Biochemist: This site mixes aromatic rings, which favor burial, with charged and polar groups that need partners when they lose water. How can a nanobody satisfy both on this SH3 domain-containing protein from Acinetobacter?

The target: MKFKVIKKYESQYKKPIVVTCGTKIEIGLEDEQWKGWFFCKTHDNRGWIPKQVIDFKSDTEGLIIKDYTAKELDAKKGDLIEKIVELNEWIWGVNQSTLDKGWIPLDVLQKCIEDK

The starting nanobody, numbered sequentially rather than by an antibody scheme: QVQLQESGGGLVQAGGSLRLSCAKSGRTLGLNTMGWFRQAPGKEREFVAAIDLPEPITNYADSVKGRFTILRDKGMNTAYLQMNSLEPEDTAVYYCAAAYDFSSTESEYNFWGQGTQVTVSS

Modelled complex:
């Protein structure tokens, strides 16, 4: 499924959190505007992680059950993004122009309807 | 794209109070710090206060400690600067800024608002 970028999206997030399956994390606040995103810490990093990749052991401790990075996807207006997964109003996708992968929010995207 | 919009500036008498707001629009997964800087006429822009939104943790310039308070909304998209006991030397353009890491250093801030004027008359 493809989306067209309707607003430029550029991220300056240089050190996004990266976690692998089995990583232990400290679980912090859930974003009140962005339901399903939790602020988490590892030994040497911190970042927002979608609840779908967390096995919650308690309110404050969890295990990662799928590899995840908070890396964001740079995109220019008019780029086409191939969706891989959609979580909590974001997609993890591929920019068809750059072949780069990352998270991009749905609010800068428009779903393509059989257009080319 | 992330955009920051300040509001709440204006003219106030010395000893008075003012609350600035900064609304962050657009979305990123890592932009966790908001800060306030100010620039008085003929001076370099200087740090005022910062908040690390998720904790939260705050830091203040020495010149405003005890008088200014930085706050966040529950949705972590708006930062406020409550300014009490204002003095004429607080007169400046106040800029909201956002950063990926908690810092008082201007060069660590990636996104900037256009500024709002605060004028403190004696």
């Amino acid at each position: 499924m493809k989306f067209k970028v309707i607003k430029k999206y550029e991220s300056q997030y240089k050190k996004p959190i990266v976690v692998t399956c089995g990583t232990k994390i400290e679980i912090g606040l859930e974003d009140e505007q962005w339901k399903g995103w939790f602020f988490c810490k590892t030994h040497d990093n911190r970042g927002w992680i979608p609840k779908q990749v967390i096995d919650f052991k308690s309110d404050t401790e969890g295990l990662i059950i799928k590899d995840y990075t908070a890396k964001e996807l740079d995109a220019k207006k008019g780029d086409l993004i191939e969706k891989i997964v959609e979580l909590n109003e974001w997609i993890w996708g591929v920019n068809q122009s750059t072949l780069d992968k990352g998270w991009i929010p749905l609010d800068v995207l428009q779903k393509c309807i059989e257009d080319k | 794209q992330v955009q920051l919009q300040e509001s709440g500036g204006g003219l106030v008498q010395a000893g008075g109070s003012l609350r600035l707001s900064c609304a962050k629009s657009g979305r990123t997964l890592g932009l966790n710090t908001m800060g306030w800087f100010r620039q008085a006429p003929g001076k370099e822009r200087e740090f005022v206060a910062a908040i690390d939104l998720p904790e939260p943790i705050t830091n203040y310039a020495d010149s405003v400690k005890g008088r200014f308070t930085i706050l966040r909304d529950k949705g972590m998209n708006t930062a406020y600067l409550q300014m009490n006991s204002l003095e004429p030397e607080d007169t400046a353009v106040y800029y909201c800024a956002a950063a990926y890491d908690f810092s008082s250093t201007e060069s660590e801030y990636n996104f900037w608002g256009q500024g709002t004027q605060v004028t403190v008359s004696s």

Structural biologist: Every structure and binding effect here is computed, not measured.

Biochemist: Take the nanobody's CDR3. What about leucine in place of Tyr100?

Structural biologist: The tyrosine rests against the target's Gln12 and Tyr13 and hydrogen-bonds to the Gln12 backbone. Computed binding goes down sharply. No reliable pose emerges, perhaps because leucine has neither a ring nor a polar group.

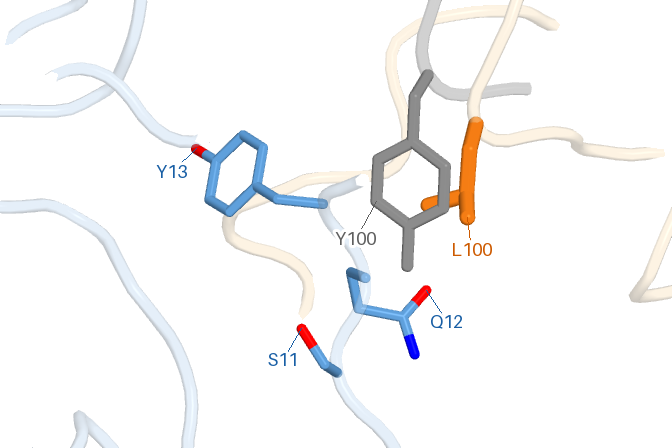
Leucine in place of Tyr100 near target Ser11, Gln12 and Tyr13, with the old side chain gray, the new orange and the target blue. Each close-up shows one of several predicted models, with close polar atoms joined by dashes; the text follows the consensus of the predictions, so the two can differ.

Biochemist: And histidine in place of Tyr100?

Structural biologist: Predicted affinity is about unchanged, so tyrosine stays. Histidine keeps those contacts and adds a hydrogen bond to the target's Ser11 backbone, suggesting that another polar ring can serve.

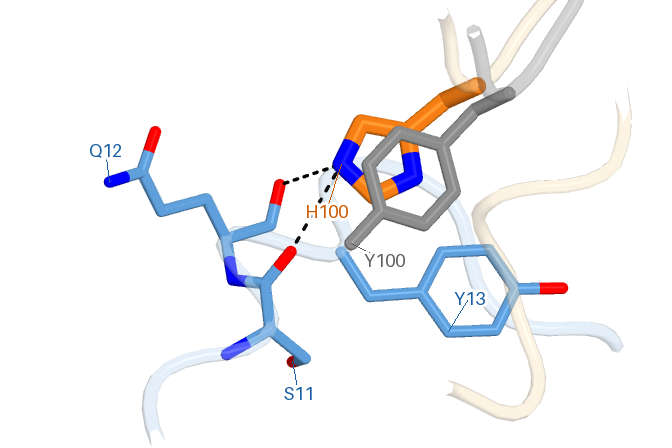
Histidine in place of Tyr100, beside target Ser11, Gln12 and Tyr13.

Biochemist: In CDR1, tryptophan in place of Leu29?

Structural biologist: The leucine nestles against the target's Trp37, Ala70, Glu72, Trp90 and Trp103, its backbone hydrogen-bonding to Glu72. The variant is predicted to bind far worse. Its placement is uncertain; the larger ring may not fit with this loop.

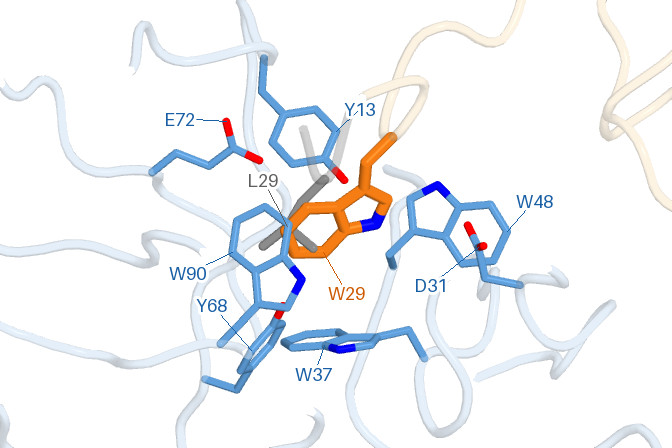
Tryptophan in place of Leu29, with target Trp37, Trp48 and Trp90.

Biochemist: Suppose valine in place of Arg27, histidine in place of both Thr28 and Leu29, and methionine in place of Gly30.

Structural biologist: Besides Leu29's contacts, Arg27 leans on the target's Trp34, while Thr28 and Gly30 graze its Glu72 and nearby rings. Predicted affinity decreases greatly. The complex is poorly defined, and no one change can be blamed.

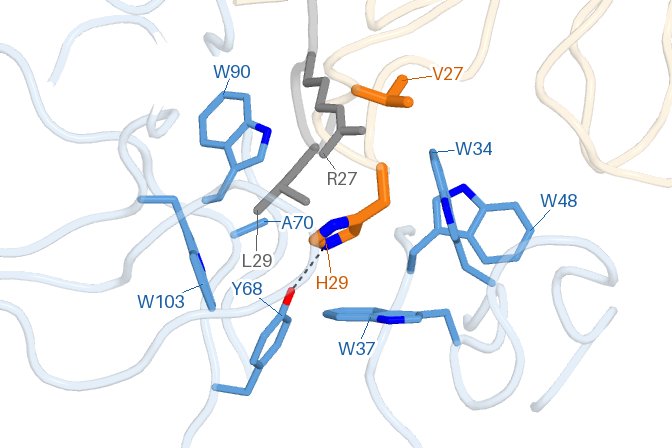
Histidine in place of Leu29 and valine in place of Arg27, near target Trp34, Trp37 and Trp90.

Biochemist: What does phenylalanine in place of Tyr100 do?

Structural biologist: It removes the hydroxyl from the ring beside the target's Gln12 and Tyr13. Computed binding goes down, and the pose is uncertain. With leucine and histidine, this suggests that the position favors a ring able to hydrogen-bond.

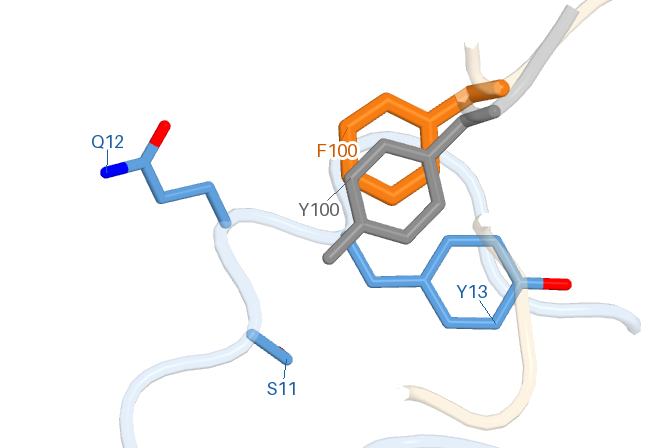
Phenylalanine in place of Tyr100, by target Ser11, Gln12 and Tyr13.

Biochemist: Histidine in place of Asn110, in CDR3?

Structural biologist: The asparagine touches and hydrogen-bonds to the target's Gln12. This variant is expected to be a stronger binder and becomes the current lead. Histidine keeps the packing without the bond, so the contacts don't explain the gain.

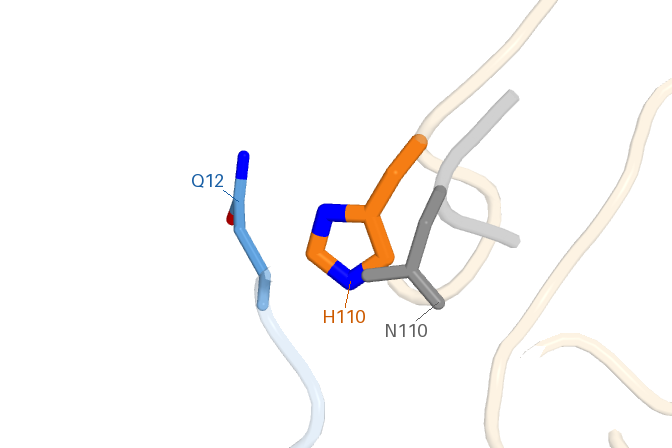
Histidine in place of Asn110, next to target Gln12.

Biochemist: Now arginine in place of Gly26, isoleucine in place of Thr28, tryptophan in place of Leu29 and histidine in place of Tyr100?

Structural biologist: Gly26 brushes the target's Trp34, Thr28 lies against its Tyr9, Leu29 fills its hydrophobic patch, and Tyr100 meets its Ser11 to Tyr13. Computed binding goes up greatly, making this the current lead.

The pose shifts. Arg26 reaches the target's Tyr9 and forms a salt bridge with its Asp107. Trp29 sits among the target's Tyr13, Trp34, Trp37, Trp48 and Trp90, also touching and hydrogen-bonding to Asp31. Ile28 and His100 meet the target's Gln12, with His100 hydrogen-bonding to it and touching Lys14. The nanobody's Arg27, Asn32 and Asn77 each lose a hydrogen bond.

Tryptophan alone lowered computed binding, so its new neighbors may let it settle among those rings. No single change gets the credit.

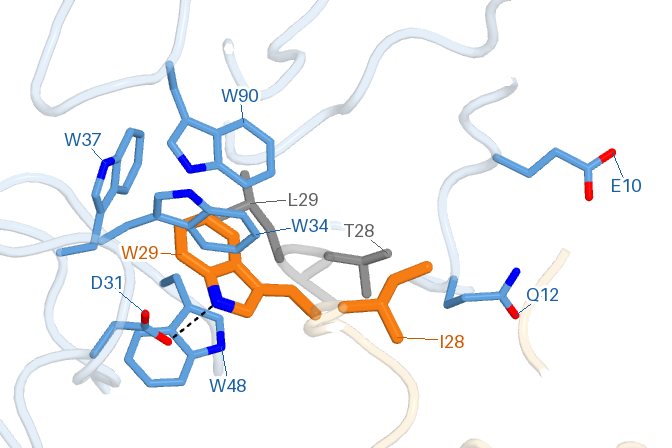
Tryptophan in place of Leu29 and isoleucine in place of Thr28, with target Gln12, Asp31, Trp37 and Trp48.

Biochemist: How about glutamine in place of Asp52 and Glu55, methionine in place of Pro54, and arginine in place of Phe111?

Structural biologist: In CDR2, both acids pair with the target's Arg46, Glu55 also with its Lys41, and Pro54 rests on its Phe39. Phe111, in CDR3, skims target Gln12. This step is predicted to bind much worse. There is no dependable pose; neutralizing both acids plausibly contributes.

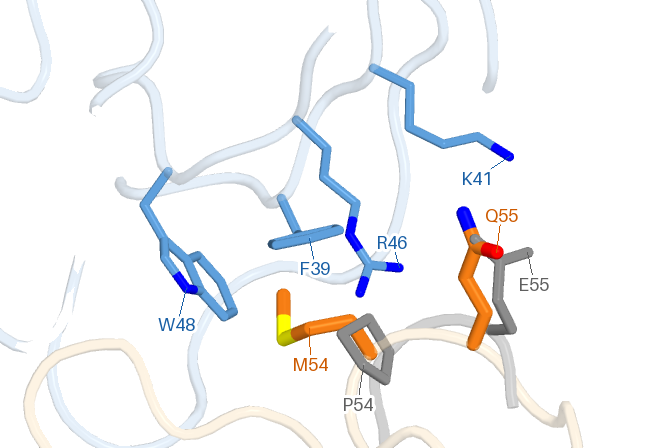
Methionine in place of Pro54 and glutamine in place of Glu55, overlaid on the earlier pose by target Phe39, Lys41 and Arg46.

Biochemist: Serine in place of Arg26 and Pro54, phenylalanine in place of Gly30, and proline in place of Asp52?

Structural biologist: Arg26 and Asp52 make salt bridges, Pro54 covers target Phe39, and Gly30 grazes target Gln12 and Tyr13. Predicted affinity decreases steeply. The nanobody has no clear placement, possibly from losing two charge pairs.

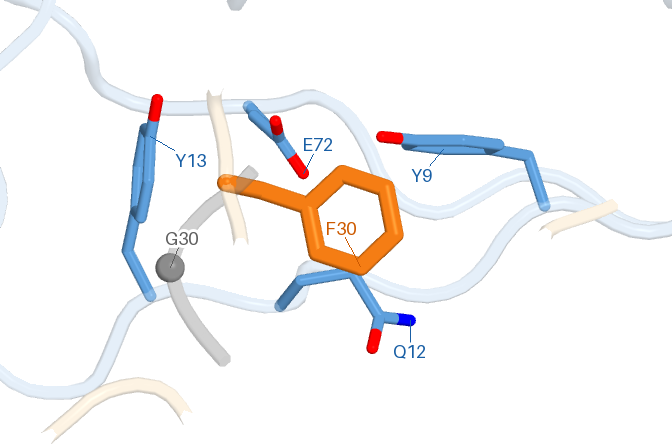
Phenylalanine in place of Gly30, near target Tyr9, Gln12 and Tyr13.

Biochemist: Serine in place of Arg26, tyrosine in place of Trp29 and Asp52, and histidine in place of Phe111?

Structural biologist: That alters the same salt bridges, the ring in the aromatic cluster and a faint contact with target Gln12. A far weaker binder is expected. With the pose unresolved, I can't separate the causes.

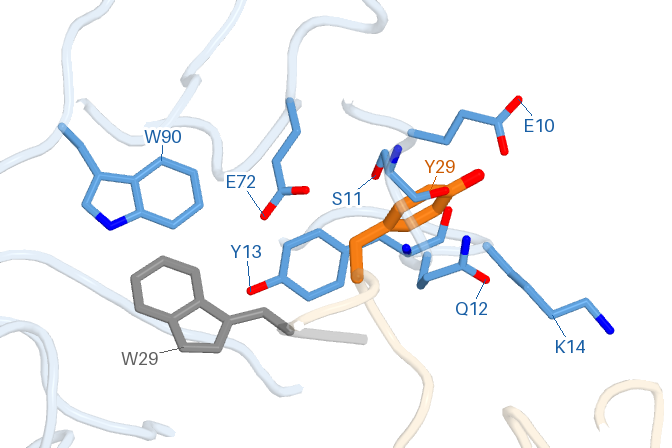
Tyrosine in place of Trp29, overlaid on the earlier pose near target Tyr13, Glu72 and Trp90.

Biochemist: Consider lysine in place of Arg26, proline in place of Leu31, tryptophan in place of Pro54 and leucine in place of Phe111.

Structural biologist: Arg26 holds the target's Tyr9 and Asp107, Pro54 its Phe39, and Leu31 and, faintly, Phe111 its Gln12. Computed binding goes down a long way. No convincing complex appears; moving prolines may distort the loops.

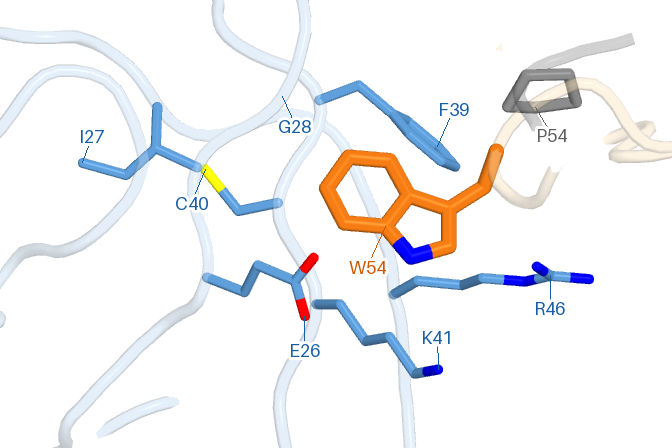
Tryptophan in place of Pro54, by target Phe39, Lys41 and Arg46.

Biochemist: Arginine in place of Ile28, glutamine in place of Gly30, methionine in place of Leu31 and glycine in place of Asn32?

Structural biologist: The first three lie at the target's Gln12, Gly30 only lightly, and Asn32 grazes its Arg46. The design is predicted to bind far worse. Its position is doubtful, perhaps because these residues shape the loop presenting Trp29.

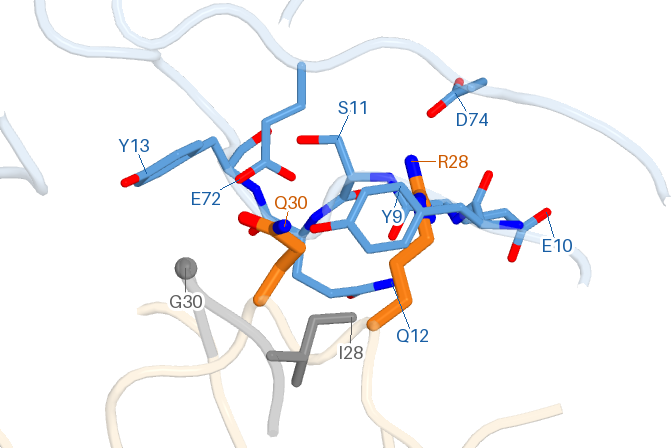
Arginine in place of Ile28 and glutamine in place of Gly30, overlaid on the earlier pose near target Tyr9, Gln12 and Tyr13.

Biochemist: Glycine in place of Arg26, phenylalanine in place of Trp29, valine in place of Pro54 and proline in place of Glu106?

Structural biologist: The first three meet the target's Asp107, aromatic cluster and Phe39, respectively; Glu106, in CDR3, has no lasting contact. Predicted affinity decreases markedly. No pose is trustworthy, though losing the arginine's charge and tryptophan's hydrogen-bond donor could matter.

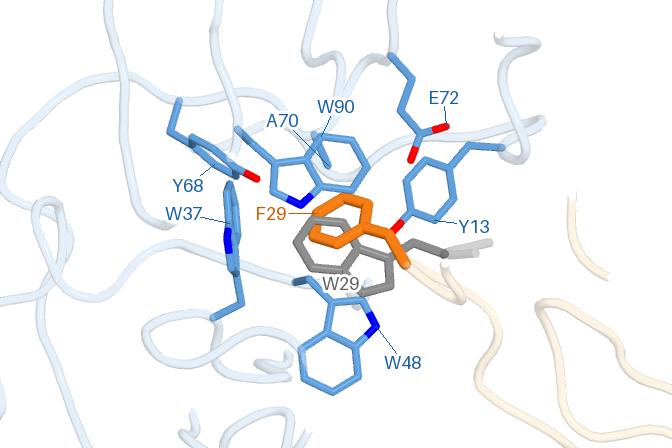
Phenylalanine in place of Trp29, among target Tyr13, Trp37, Trp48 and Trp90.

Biochemist: Tyrosine in place of Arg26, valine in place of Gly30, alanine in place of Pro54 and leucine in place of Phe111?

Structural biologist: Arg26 and Pro54 engage target Asp107 and Phe39, while the others brush target Gln12. Expect a much weaker binder. Again the arrangement is uncertain, and the effects are inseparable.

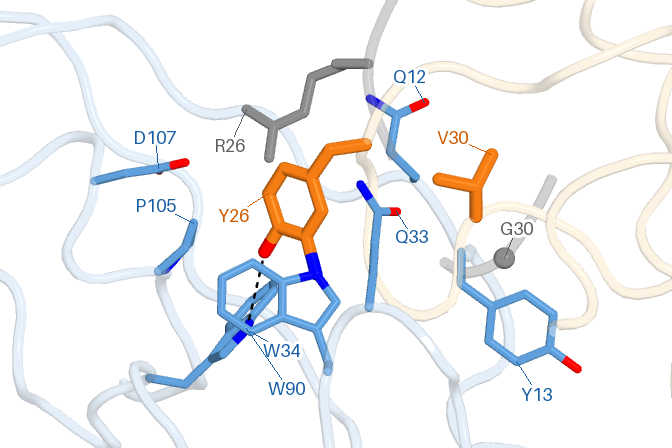
Tyrosine in place of Arg26 and valine in place of Gly30, with target Gln12, Tyr13, Trp34 and Asp107.

Biochemist: What of leucine in place of Phe102, in CDR3?

Structural biologist: The phenylalanine makes no persistent target contact. Predicted affinity increases, and this becomes the current lead. Leucine makes none either, but Ile28 gains packing on target Tyr9 and Phe111 on target Gln12, while His100 loses one hydrogen bond to Gln12. The effect is probably indirect, through loop positioning.

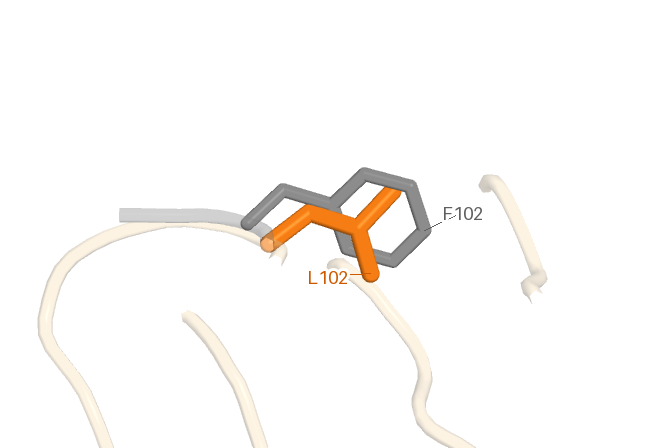
Leucine in place of Phe102, with no target residue close enough to draw.

Biochemist: Tyrosine in place of Trp29, by itself?

Structural biologist: Trp29 occupies the target's aromatic cluster and hydrogen-bonds to its Asp31. Computed binding goes down. Tyrosine keeps the same partners, so contacts alone don't explain it; its smaller ring may fill the space less well in this pose.

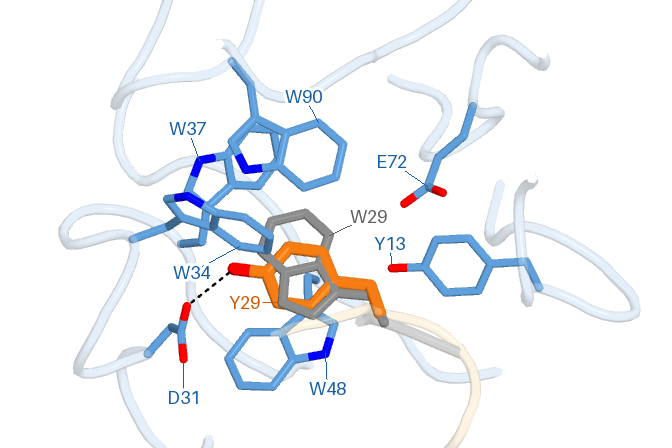
Tyrosine in place of Trp29, with target Asp31, Trp34, Trp37 and Trp48.

Biochemist: Aspartate in place of Asn32, in CDR1?

Structural biologist: The asparagine only skims the target's Arg46. The variant is predicted to bind worse. Aspartate forms a salt bridge there, but Ile28 leaves target Tyr9, and framework Lys74 loses its bridge to target Glu32. Those losses may outweigh the new pair.

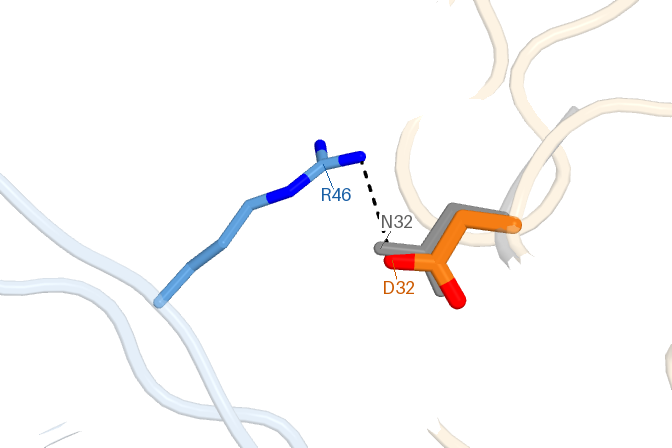
Aspartate in place of Asn32, beside target Arg46.

Biochemist: And asparagine in place of His110?

Structural biologist: The histidine now has no stable target contact. Predicted affinity hardly moves, so histidine stays. Asparagine has no such contact either, suggesting that this position matters less in the shifted pose.

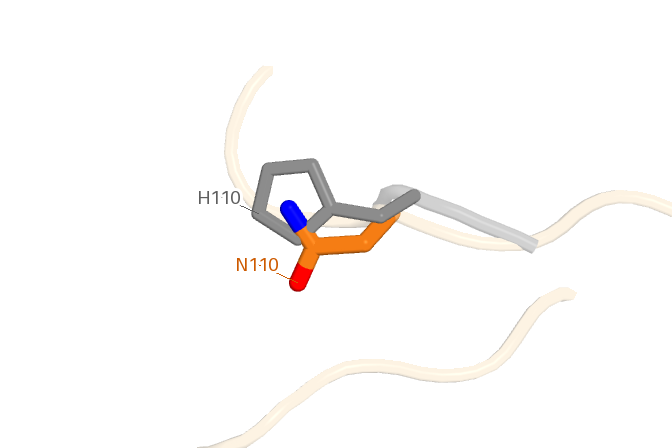
Asparagine in place of His110, with no target residue near enough to show.

Biochemist: Which design comes out best?

Structural biologist: The one carrying Arg26, Ile28, Trp29, His100, Leu102 and His110. It is predicted to bind far better than the start, with a confidently modelled interface.

Its sequence: QVQLQESGGGLVQAGGSLRLSCAKSRRIWGLNTMGWFRQAPGKEREFVAAIDLPEPITNYADSVKGRFTILRDKGMNTAYLQMNSLEPEDTAVYYCAAAHDLSSTESEYHFWGQGTQVTVSS

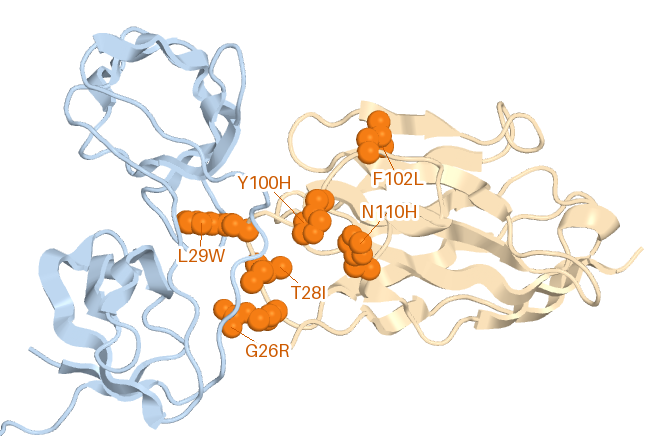
The final complex, target pale blue and nanobody pale orange, with side chains differing from the start as orange spheres.

Biochemist: So what does this target want?

Structural biologist: The predictions favor tryptophan at nanobody position 29 in the target's aromatic cluster, provided it comes with its accompanying changes. Around it, Arg26 and Arg27 pair with target Asp107 and Asp31, and Ile28 covers target Tyr9 and Gln12. Position 100 favors a polar ring at the target's Gln12 backbone, and position 102 leucine over phenylalanine.

The nanobody's Asp52 and Glu55 meet the target's basic Arg46 and Lys41, with Pro54 against its Phe39, though none was varied alone. In the framework, Lys74 pairs with target Glu32, and Met76 touches target Leu29 and Trp48.

The predictions argue against nonpolar side chains at 100, a smaller ring at 29 in this pose, aspartate at 32, and combinations that strip away the salt bridges or remodel the loop around Trp29.